# Nanobody substitutions against a winged helix-turn-helix regulator

The target is a winged helix-turn-helix transcriptional regulator from Haloferacales.

Target sequence: MNPEHLRDADKGILDELKTGRANAPLLAERLDYSKQYVRERLVILKREGHIRSLGYGLYEFVNDPRETHGED

Starting nanobody, numbered sequentially like the target: DVQLVESGGGLVQPGGSLRLSCAASGDIFSIIVMGWYRQAPGKQRELVATIFDNGSTLYADSVKGRFTISRDNAKNTVYLQMNSLRPEDTAVYYCNALVLLSSGRAEQYWGQGTLVTVSS

Here is the predicted structure of the unmutated complex.
């Protein structure tokens, strides 16, 4: 997605997932957002191909649109 | 295949402490998350604590400040230090792990459980 469309929550989620896998409760606690809001943003970031689901509510990082290259 | 083996359960007085251990072995490329669940008689199983591959932790509200989860990645082992135990902590405690297998597939595994009884 266009990096200008990233919300603060999206940036935080991407930064956290770069350090390891996480679920919505962990991200909500670490970033100080509601679980519901985090889940909504996870759906969007997954749809846009920046993160991937491992099942069981866990996600992992794929690429960051702020970095202008998603594959190397 | 993967096996989880719990140990450390037993009988303890209120206010006492126990440390649970859970060792994972078998076809493990890496362990993504490990945690502890518990089930008291007549109750639903509940999450107690989770530890993620980056070391982050989550706790149920009922155990915050009393229980500490930790992991030793070299041994594929998770620990639960339980302090200030109460009769309501009495339950069978189950180890859980989401494991990345050598095939690249992630799968969830459960231990057989260890009984913790907190009673005078």
């Amino acid at each position: 997605m266009n990096p200008e469309h990233l919300r603060d929550a999206d940036k935080g989620i991407l930064d956290e997932l770069k350090t390891g896998r996480a679920n919505a409760p962990l991200l909500a606690e670490r970033l100080d957002y509601s679980k519901q809001y985090v889940r909504e943003r996870l759906v969007i970031l997954k749809r846009e191909g920046h993160i991937r689901s491992l099942g069981y509510g866990l996600y992992e990082f794929v690429n960051d649109p702020r970095e202008t290259h998603g594959e190397d | 295949d993967v096996q989880l083996v719990e140990s450390g359960g037993g009988l303890v007085q209120p206010g006492g402490s126990l440390r649970l251990s859970c060792a994972a072995s078998g076809d493990i490329f890496s362990i993504i998350v490990m945690g502890w669940y518990r089930q008291a008689p007549g109750k639903q199983r509940e999450l107690v604590a989770t530890i993620f591959d980056n070391g982050s932790t989550l706790y149920a509200d009922s155990v915050k400040g009393r229980f500490t989860i930790s992991r030793d990645n070299a041994k594929n082992t998770v620990y639960l230090q339980m302090n200030s135990l109460r009769p309501e902590d009495t339950a069978v405690y189950y180890c859980n792990a989401l494991v990345l297998l050598s095939s690249g597939r992630a799968e969830q595994y459960w231990g057989q459980g260890t009984l913790v009884t907190v009673s005078s």

Every structure and outcome here comes from computing and comparing predicted interfaces, and none is measured.

## CDR2 and the base of CDR3

Q: What do the binder substitutions S56T and L98F do to affinity for the target?

A: Predicted affinity decreases, so the starting design remains the current lead. In CDR2, S56 hydrogen-bonds to target R30, whereas threonine only rests against it. In CDR3, F98 adds target L54 to leucine's contacts with target Y56 and L58. Meanwhile, binder I32 loses target L54 and binder L58 loses target L26. This step alone cannot divide the blame.

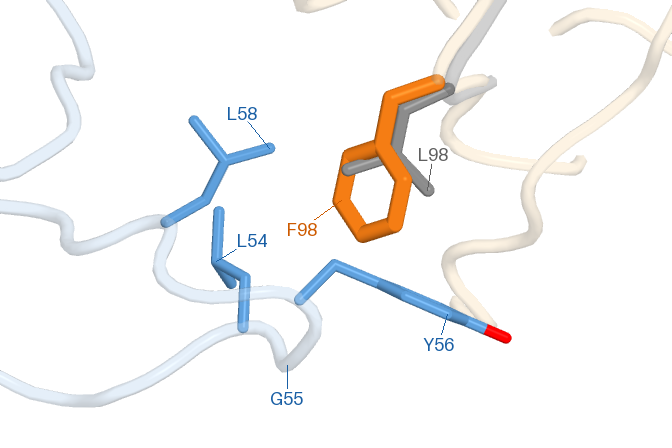
L98F is shown with the old side chain in gray, the new one in orange, and target L54, G55, Y56 and L58 in blue. Each close-up shows one of several predicted models, with close polar atoms joined by dashes; the description keeps to bonds found in a majority of the models.

Q: How should a variant with N54S and L58Y rank against the current lead?

A: Below it, by prediction. Binder N54 hydrogen-bonds to target T19 and lies against T19 and G20, which the shorter serine hardly reaches. Tyrosine at binder position 58 keeps target P25 and E29 but loses L26. Binder D53 also gives up its hydrogen bond to the backbone of target R21, so the cost may be spread across CDR2.

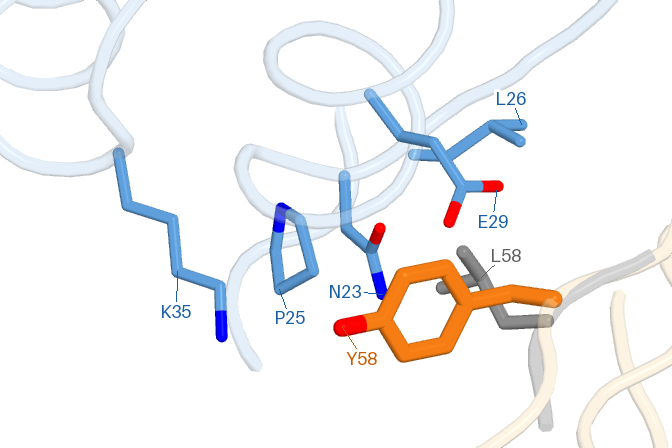
Binder L58Y is shown beside target P25, L26 and E29.

Q: Do F52D and S56Q impair binding?

A: Yes, predicted binding is severely impaired, and the nanobody has no reliable placement. In the current lead, F52 covers target A22, N23, L26 and L58. A small, charged aspartate probably suits this largely nonpolar patch poorly, although the replacement of S56 may contribute.

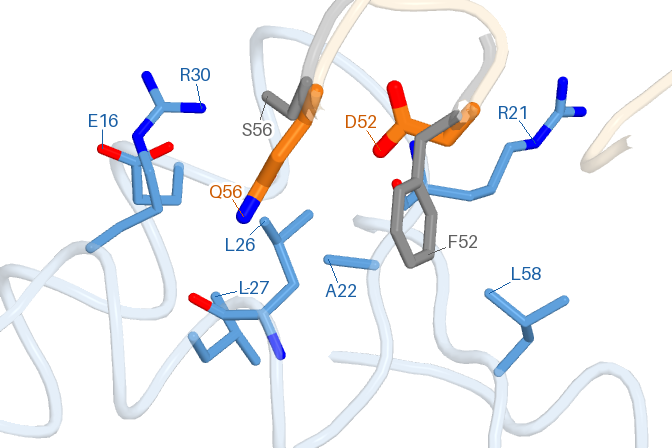
F52D and S56Q are laid onto the earlier pose, near target A22, L26, R30 and L58.

Q: What happens to affinity when L98F is paired with A106D?

A: There is no discernible predicted effect, and neither substitution is kept. F98 again reaches target L54, while position 106 only grazes the target as either alanine or aspartate. The ring's extra contact brings no evident benefit in this pairing.

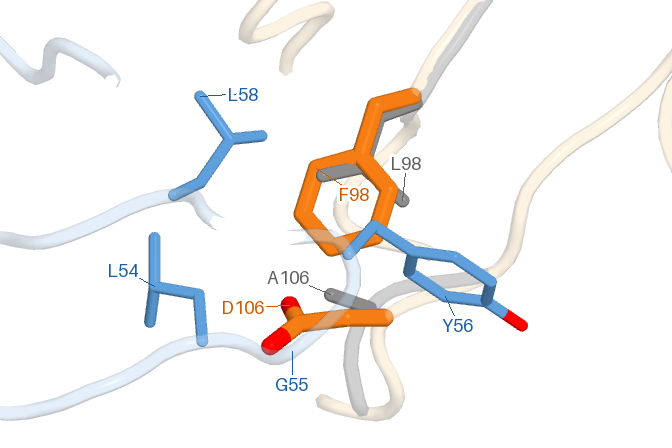
L98F and A106D appear with target L54, Y56 and L58.

Q: Where does F52K with L58N rank against the current lead?

A: Far below it in the prediction, with no dependable pose. Binder F52 and L58 both lean on target L26, and the leucine also meets P25 and E29 in the same target helix. Charged and polar replacements plausibly spoil this hydrophobic cover, though their effects cannot be separated.

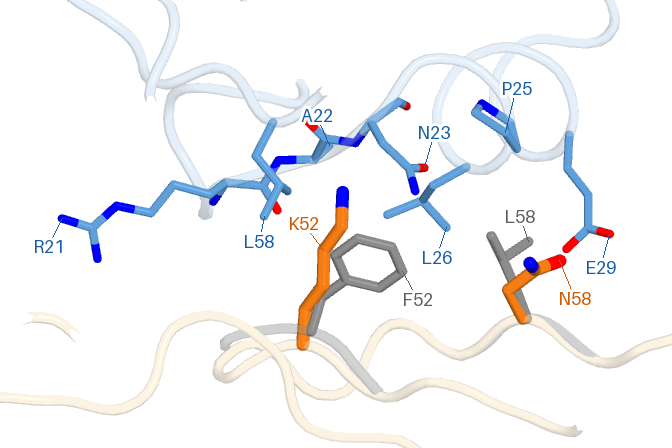
Binder F52K and L58N are overlaid on the earlier pose, beside target A22, P25, L26 and E29.

Q: Is binding harmed by N54M with L58T?

A: Yes, modelled binding suffers greatly, and no trustworthy pose emerges. Methionine lacks the amide that lets N54 hydrogen-bond to target T19, and threonine offers the target helix less nonpolar surface than leucine. Either loss could matter.

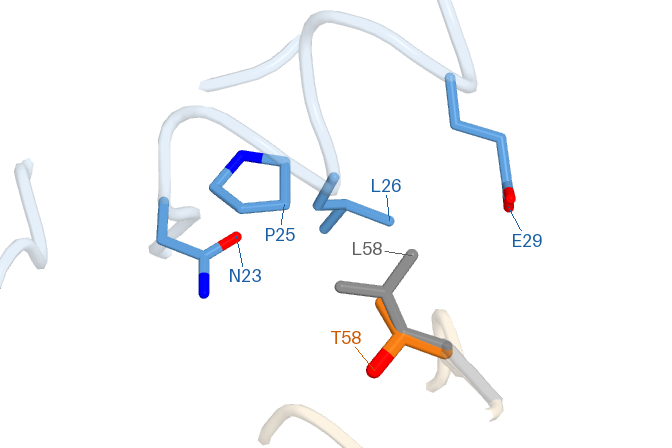
Binder L58T is laid onto the earlier pose, facing target P25, L26 and E29.

## Around target R21, L26 and L54

Q: How do T57I and A106Y affect affinity?

A: Predicted affinity increases, and both enter the current lead. Position 57 only brushes target L26 and E29, before and after. Y106 settles against target L54, which alanine scarcely reaches, while binder I32 loses its contact there. The ring on a hydrophobic strand residue is a tempting explanation, but neither substitution is tested alone.

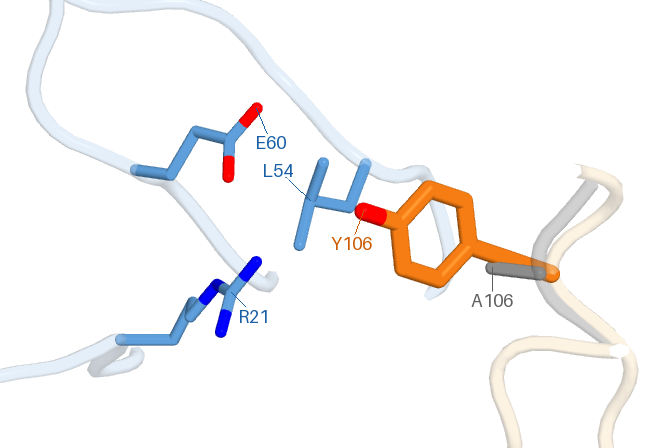
A106Y is shown with target R21, L54 and E60.

Q: How does D53W with L98F rank against this new lead?

A: It is predicted to fall far below, and it docks differently. D53 holds target R21 through a salt bridge, a backbone hydrogen bond and packing, whereas tryptophan finds no stable partner. F98 now sits on target A22, N23, L26 and L58, the patch that F52 covers in the current lead. Its new contacts therefore reflect a displaced binder.

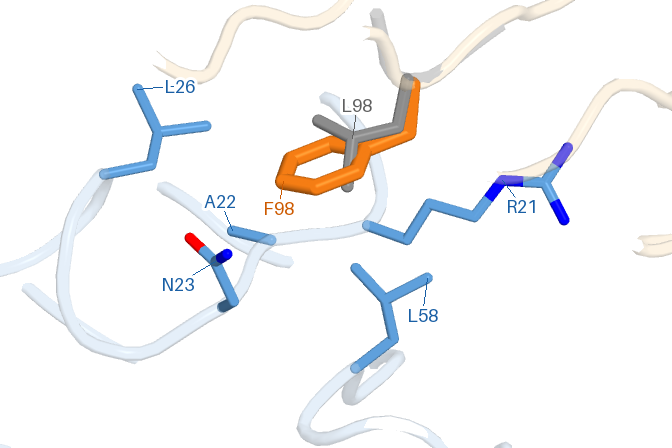
L98F appears near target A22, N23, L26 and L58, with the old binder laid onto the new pose.

Q: Does binder L58I alone impair binding?

A: Yes, and the predicted loss is large. Isoleucine meets the same target P25, L26 and E29 as leucine, although binder D53 stops packing against target R21. Branching closer to the backbone may shift CDR2, but the contacts do not explain so large a drop.

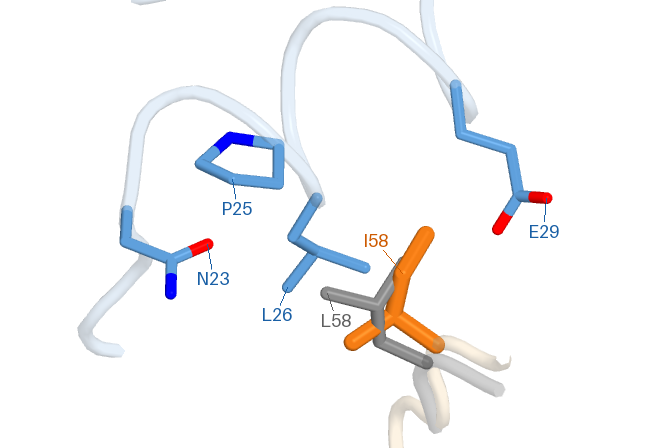
Binder L58I is shown beside target N23, P25, L26 and E29.

Q: What is the effect of Y106F on affinity?

A: Computed affinity decreases, so tyrosine stays. Both rings rest on target L54, and binder N54 even gains a hydrogen bond to the backbone of target T19. The hydroxyl may suit the polar surroundings, but no contact accounts for the preference.

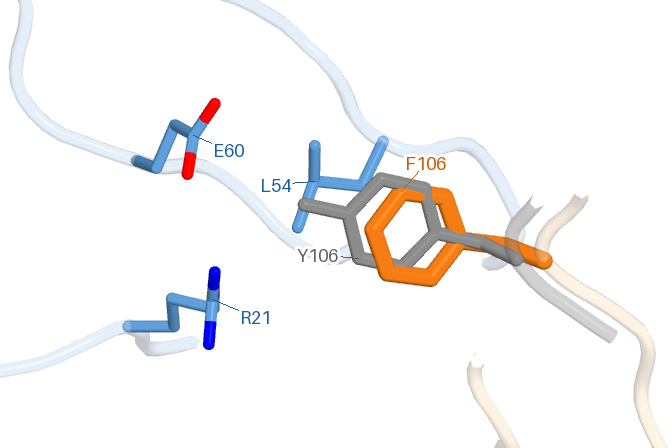
Y106F appears with target R21, L54 and E60.

Q: Does D53W on its own weaken binding?

A: Yes, predicted binding drops sharply, and the pose becomes uncertain. Tryptophan is bulky and has no negative charge to pair with target R21, which probably explains the loss. D53W is thus enough to cause a large drop without L98F.

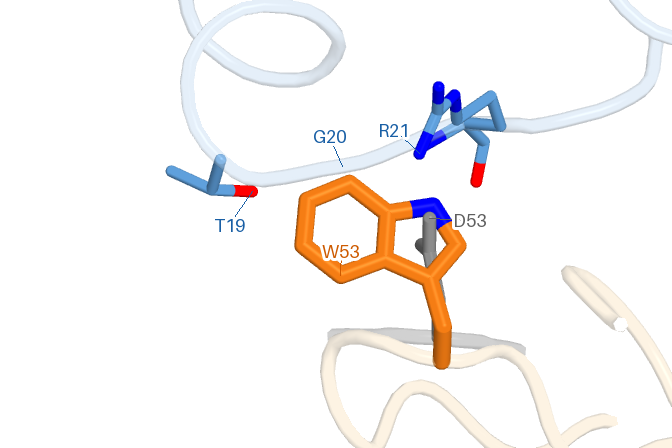
D53W is overlaid on the earlier pose, beside target T19, G20 and R21.

## The target's strands and helical face

Q: Do L100R and Y106A together impair binding?

A: No, they improve predicted binding, and both are carried forward. L100 has no lasting target contact, whereas arginine forms a salt bridge with target E60, despite lying near the positive target R21. Alanine gives up the ring's packing on target L54, and binder I32 regains that contact. The salt bridge plausibly outweighs both the repulsion and the lost ring, though it is not isolated here.

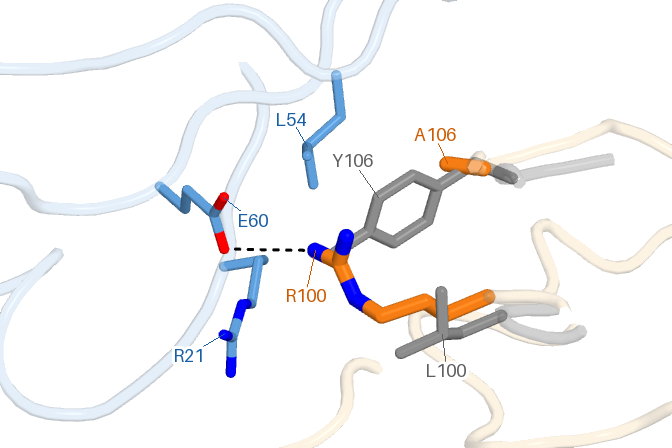
Y106A and L100R are shown with target R21, L54 and E60.

Q: How does affinity respond to L98D with R100Y?

A: It falls steeply in the prediction, leaving no credible pose. Aspartate would put a charge where leucine meets the hydrophobic target Y56 and L58, and tyrosine cannot form a salt bridge with target E60. Both are possible causes.

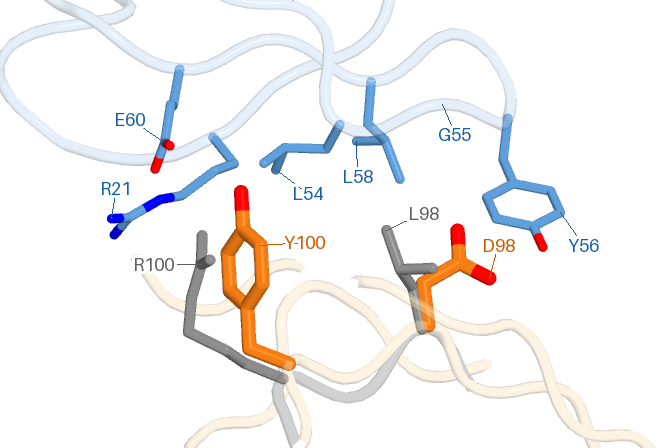
L98D and R100Y are laid onto the earlier pose, near target R21, Y56, L58 and E60.

Q: Where should L58K with L98V stand relative to the current lead?

A: Far below it in predicted binding, with the placement unresolved. Lysine replaces the leucine lying on target P25 and L26, and any attraction to nearby target E29 evidently fails to rescue the pair. Valine also shortens the side chain facing target Y56 and L58, so the responsibility may be shared.

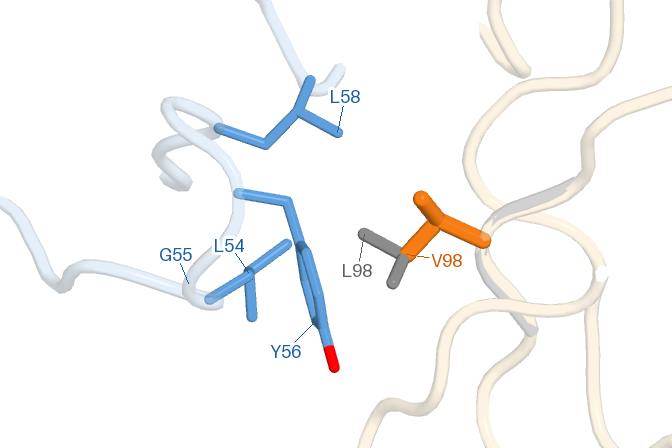
L98V is overlaid on the earlier pose, with target L54, Y56 and L58.

Q: Do F52V and S56R compromise binding?

A: Yes, expected binding is much weaker, and no pose can be trusted. Valine is hydrophobic but probably too small to cover the patch beneath F52. Arginine would also bring positive charge near target R30, the partner of S56. This step does not distinguish the two explanations.

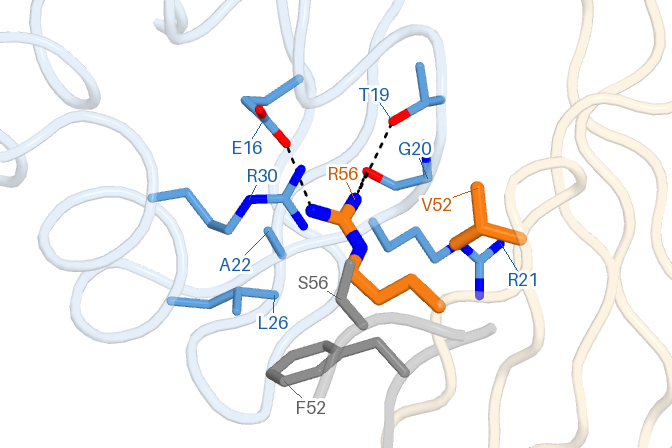
S56R and F52V appear with target A22, L26, R30 and L58.

Q: What does S56P do to affinity?

A: Predicted affinity decreases greatly. Proline keeps the contact with target L26 but loses the hydrogen bond to target R30. Binder D53 loses both its packing on target R21 and its hydrogen bond to that backbone, although N54 gains one to the backbone of target T19. These effects on neighbors suggest that proline's constrained backbone reshapes CDR2.

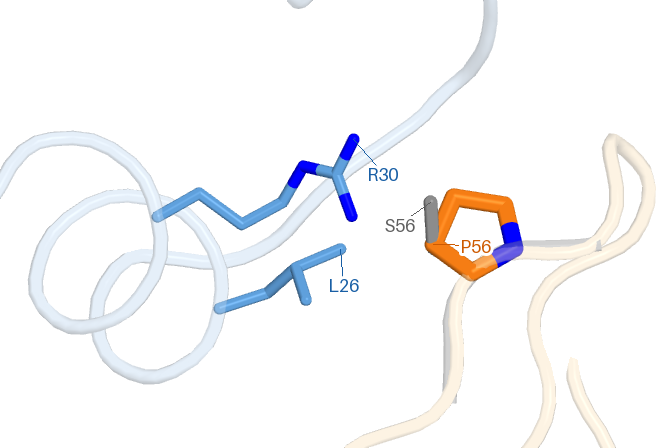
S56P is shown beside target L26 and R30.

Q: How should I32F with S56M be ranked against the current lead?

A: About level in the prediction, so the lead is unchanged. In CDR1, F32 keeps target R21 and L54 and adds target L58. Methionine lies against target L26 and R30 without serine's hydrogen bond. Either that bond is dispensable or the larger ring compensates for it.

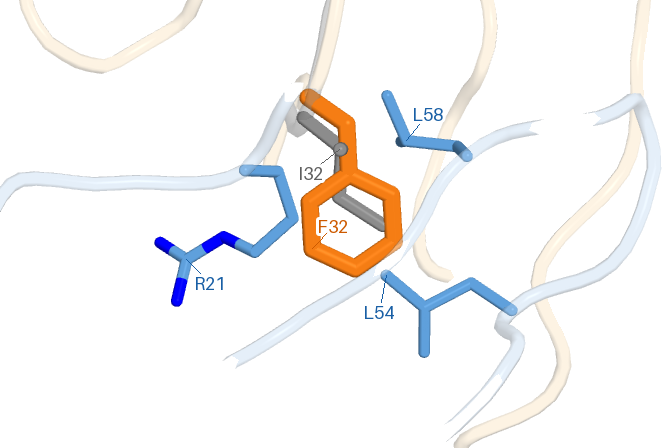
I32F appears with target R21, L54 and L58.

Q: Does L98T impair binding?

A: No, it improves predicted binding and joins the current lead. Threonine keeps the contact with target L58 but leaves target Y56, which now hydrogen-bonds to binder E107. A smaller, uncharged side chain may let CDR3 settle into a position that allows this bond.

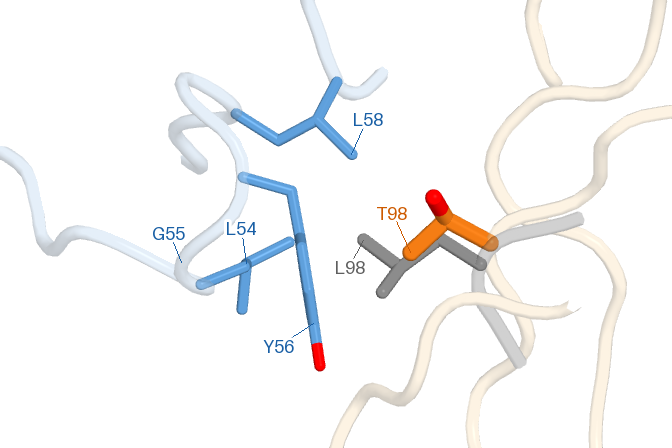
L98T is shown with target L54, G55, Y56 and L58.

## The whole interface

The best design carries T57I, L98T and L100R, with alanine at position 106 as at the start. It ranks far above the starting design in predicted binding, and its interface is modelled with confidence.

Final sequence: DVQLVESGGGLVQPGGSLRLSCAASGDIFSIIVMGWYRQAPGKQRELVATIFDNGSILYADSVKGRFTISRDNAKNTVYLQMNSLRPEDTAVYYCNATVRLSSGRAEQYWGQGTLVTVSS

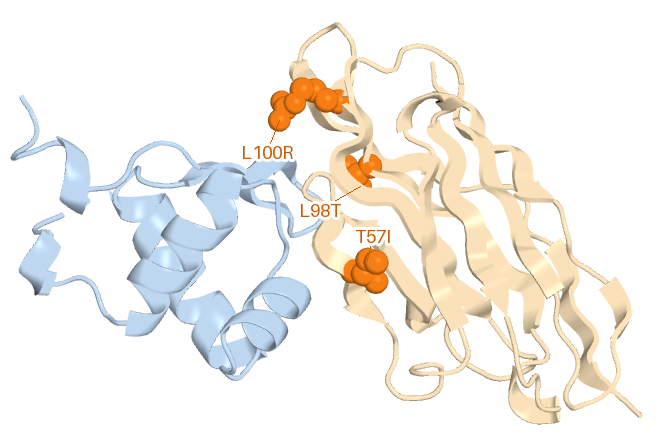
The final complex shows the target in pale blue and the binder in pale orange, with side chains that differ from the start as orange spheres.

The predictions favor a closely fitting CDR2. It has aromatic F52 over target A22, N23, L26 and L58, acidic D53 paired with target R21, and leucine at binder position 58 against the target helix. Single substitutions support D53 and this leucine, while the case for F52, and for the N54 amide beside target T19, rests on paired changes. Serine suits position 56, although its hydrogen bond to target R30 is absent from the final model.

Along the target's strands, the predictions favor small, uncharged T98 and a positive R100 within reach of target E60. Hydrophobic I32 and V33 cover target L58, while E107 and Q108 engage target Y56. Back at the helix, framework K64 forms a salt bridge with target E29. The contribution of binder I57 remains unresolved.

The predictions argue against tryptophan at binder position 53, proline at 56 and even isoleucine at 58. Paired changes also caution against small or charged residues at 52, polar ones at 58 and aspartate at 98. Added bulk is no dependable gain, and the favored designs preserve the fit of CDR2 while giving CDR3 polar partners on the target.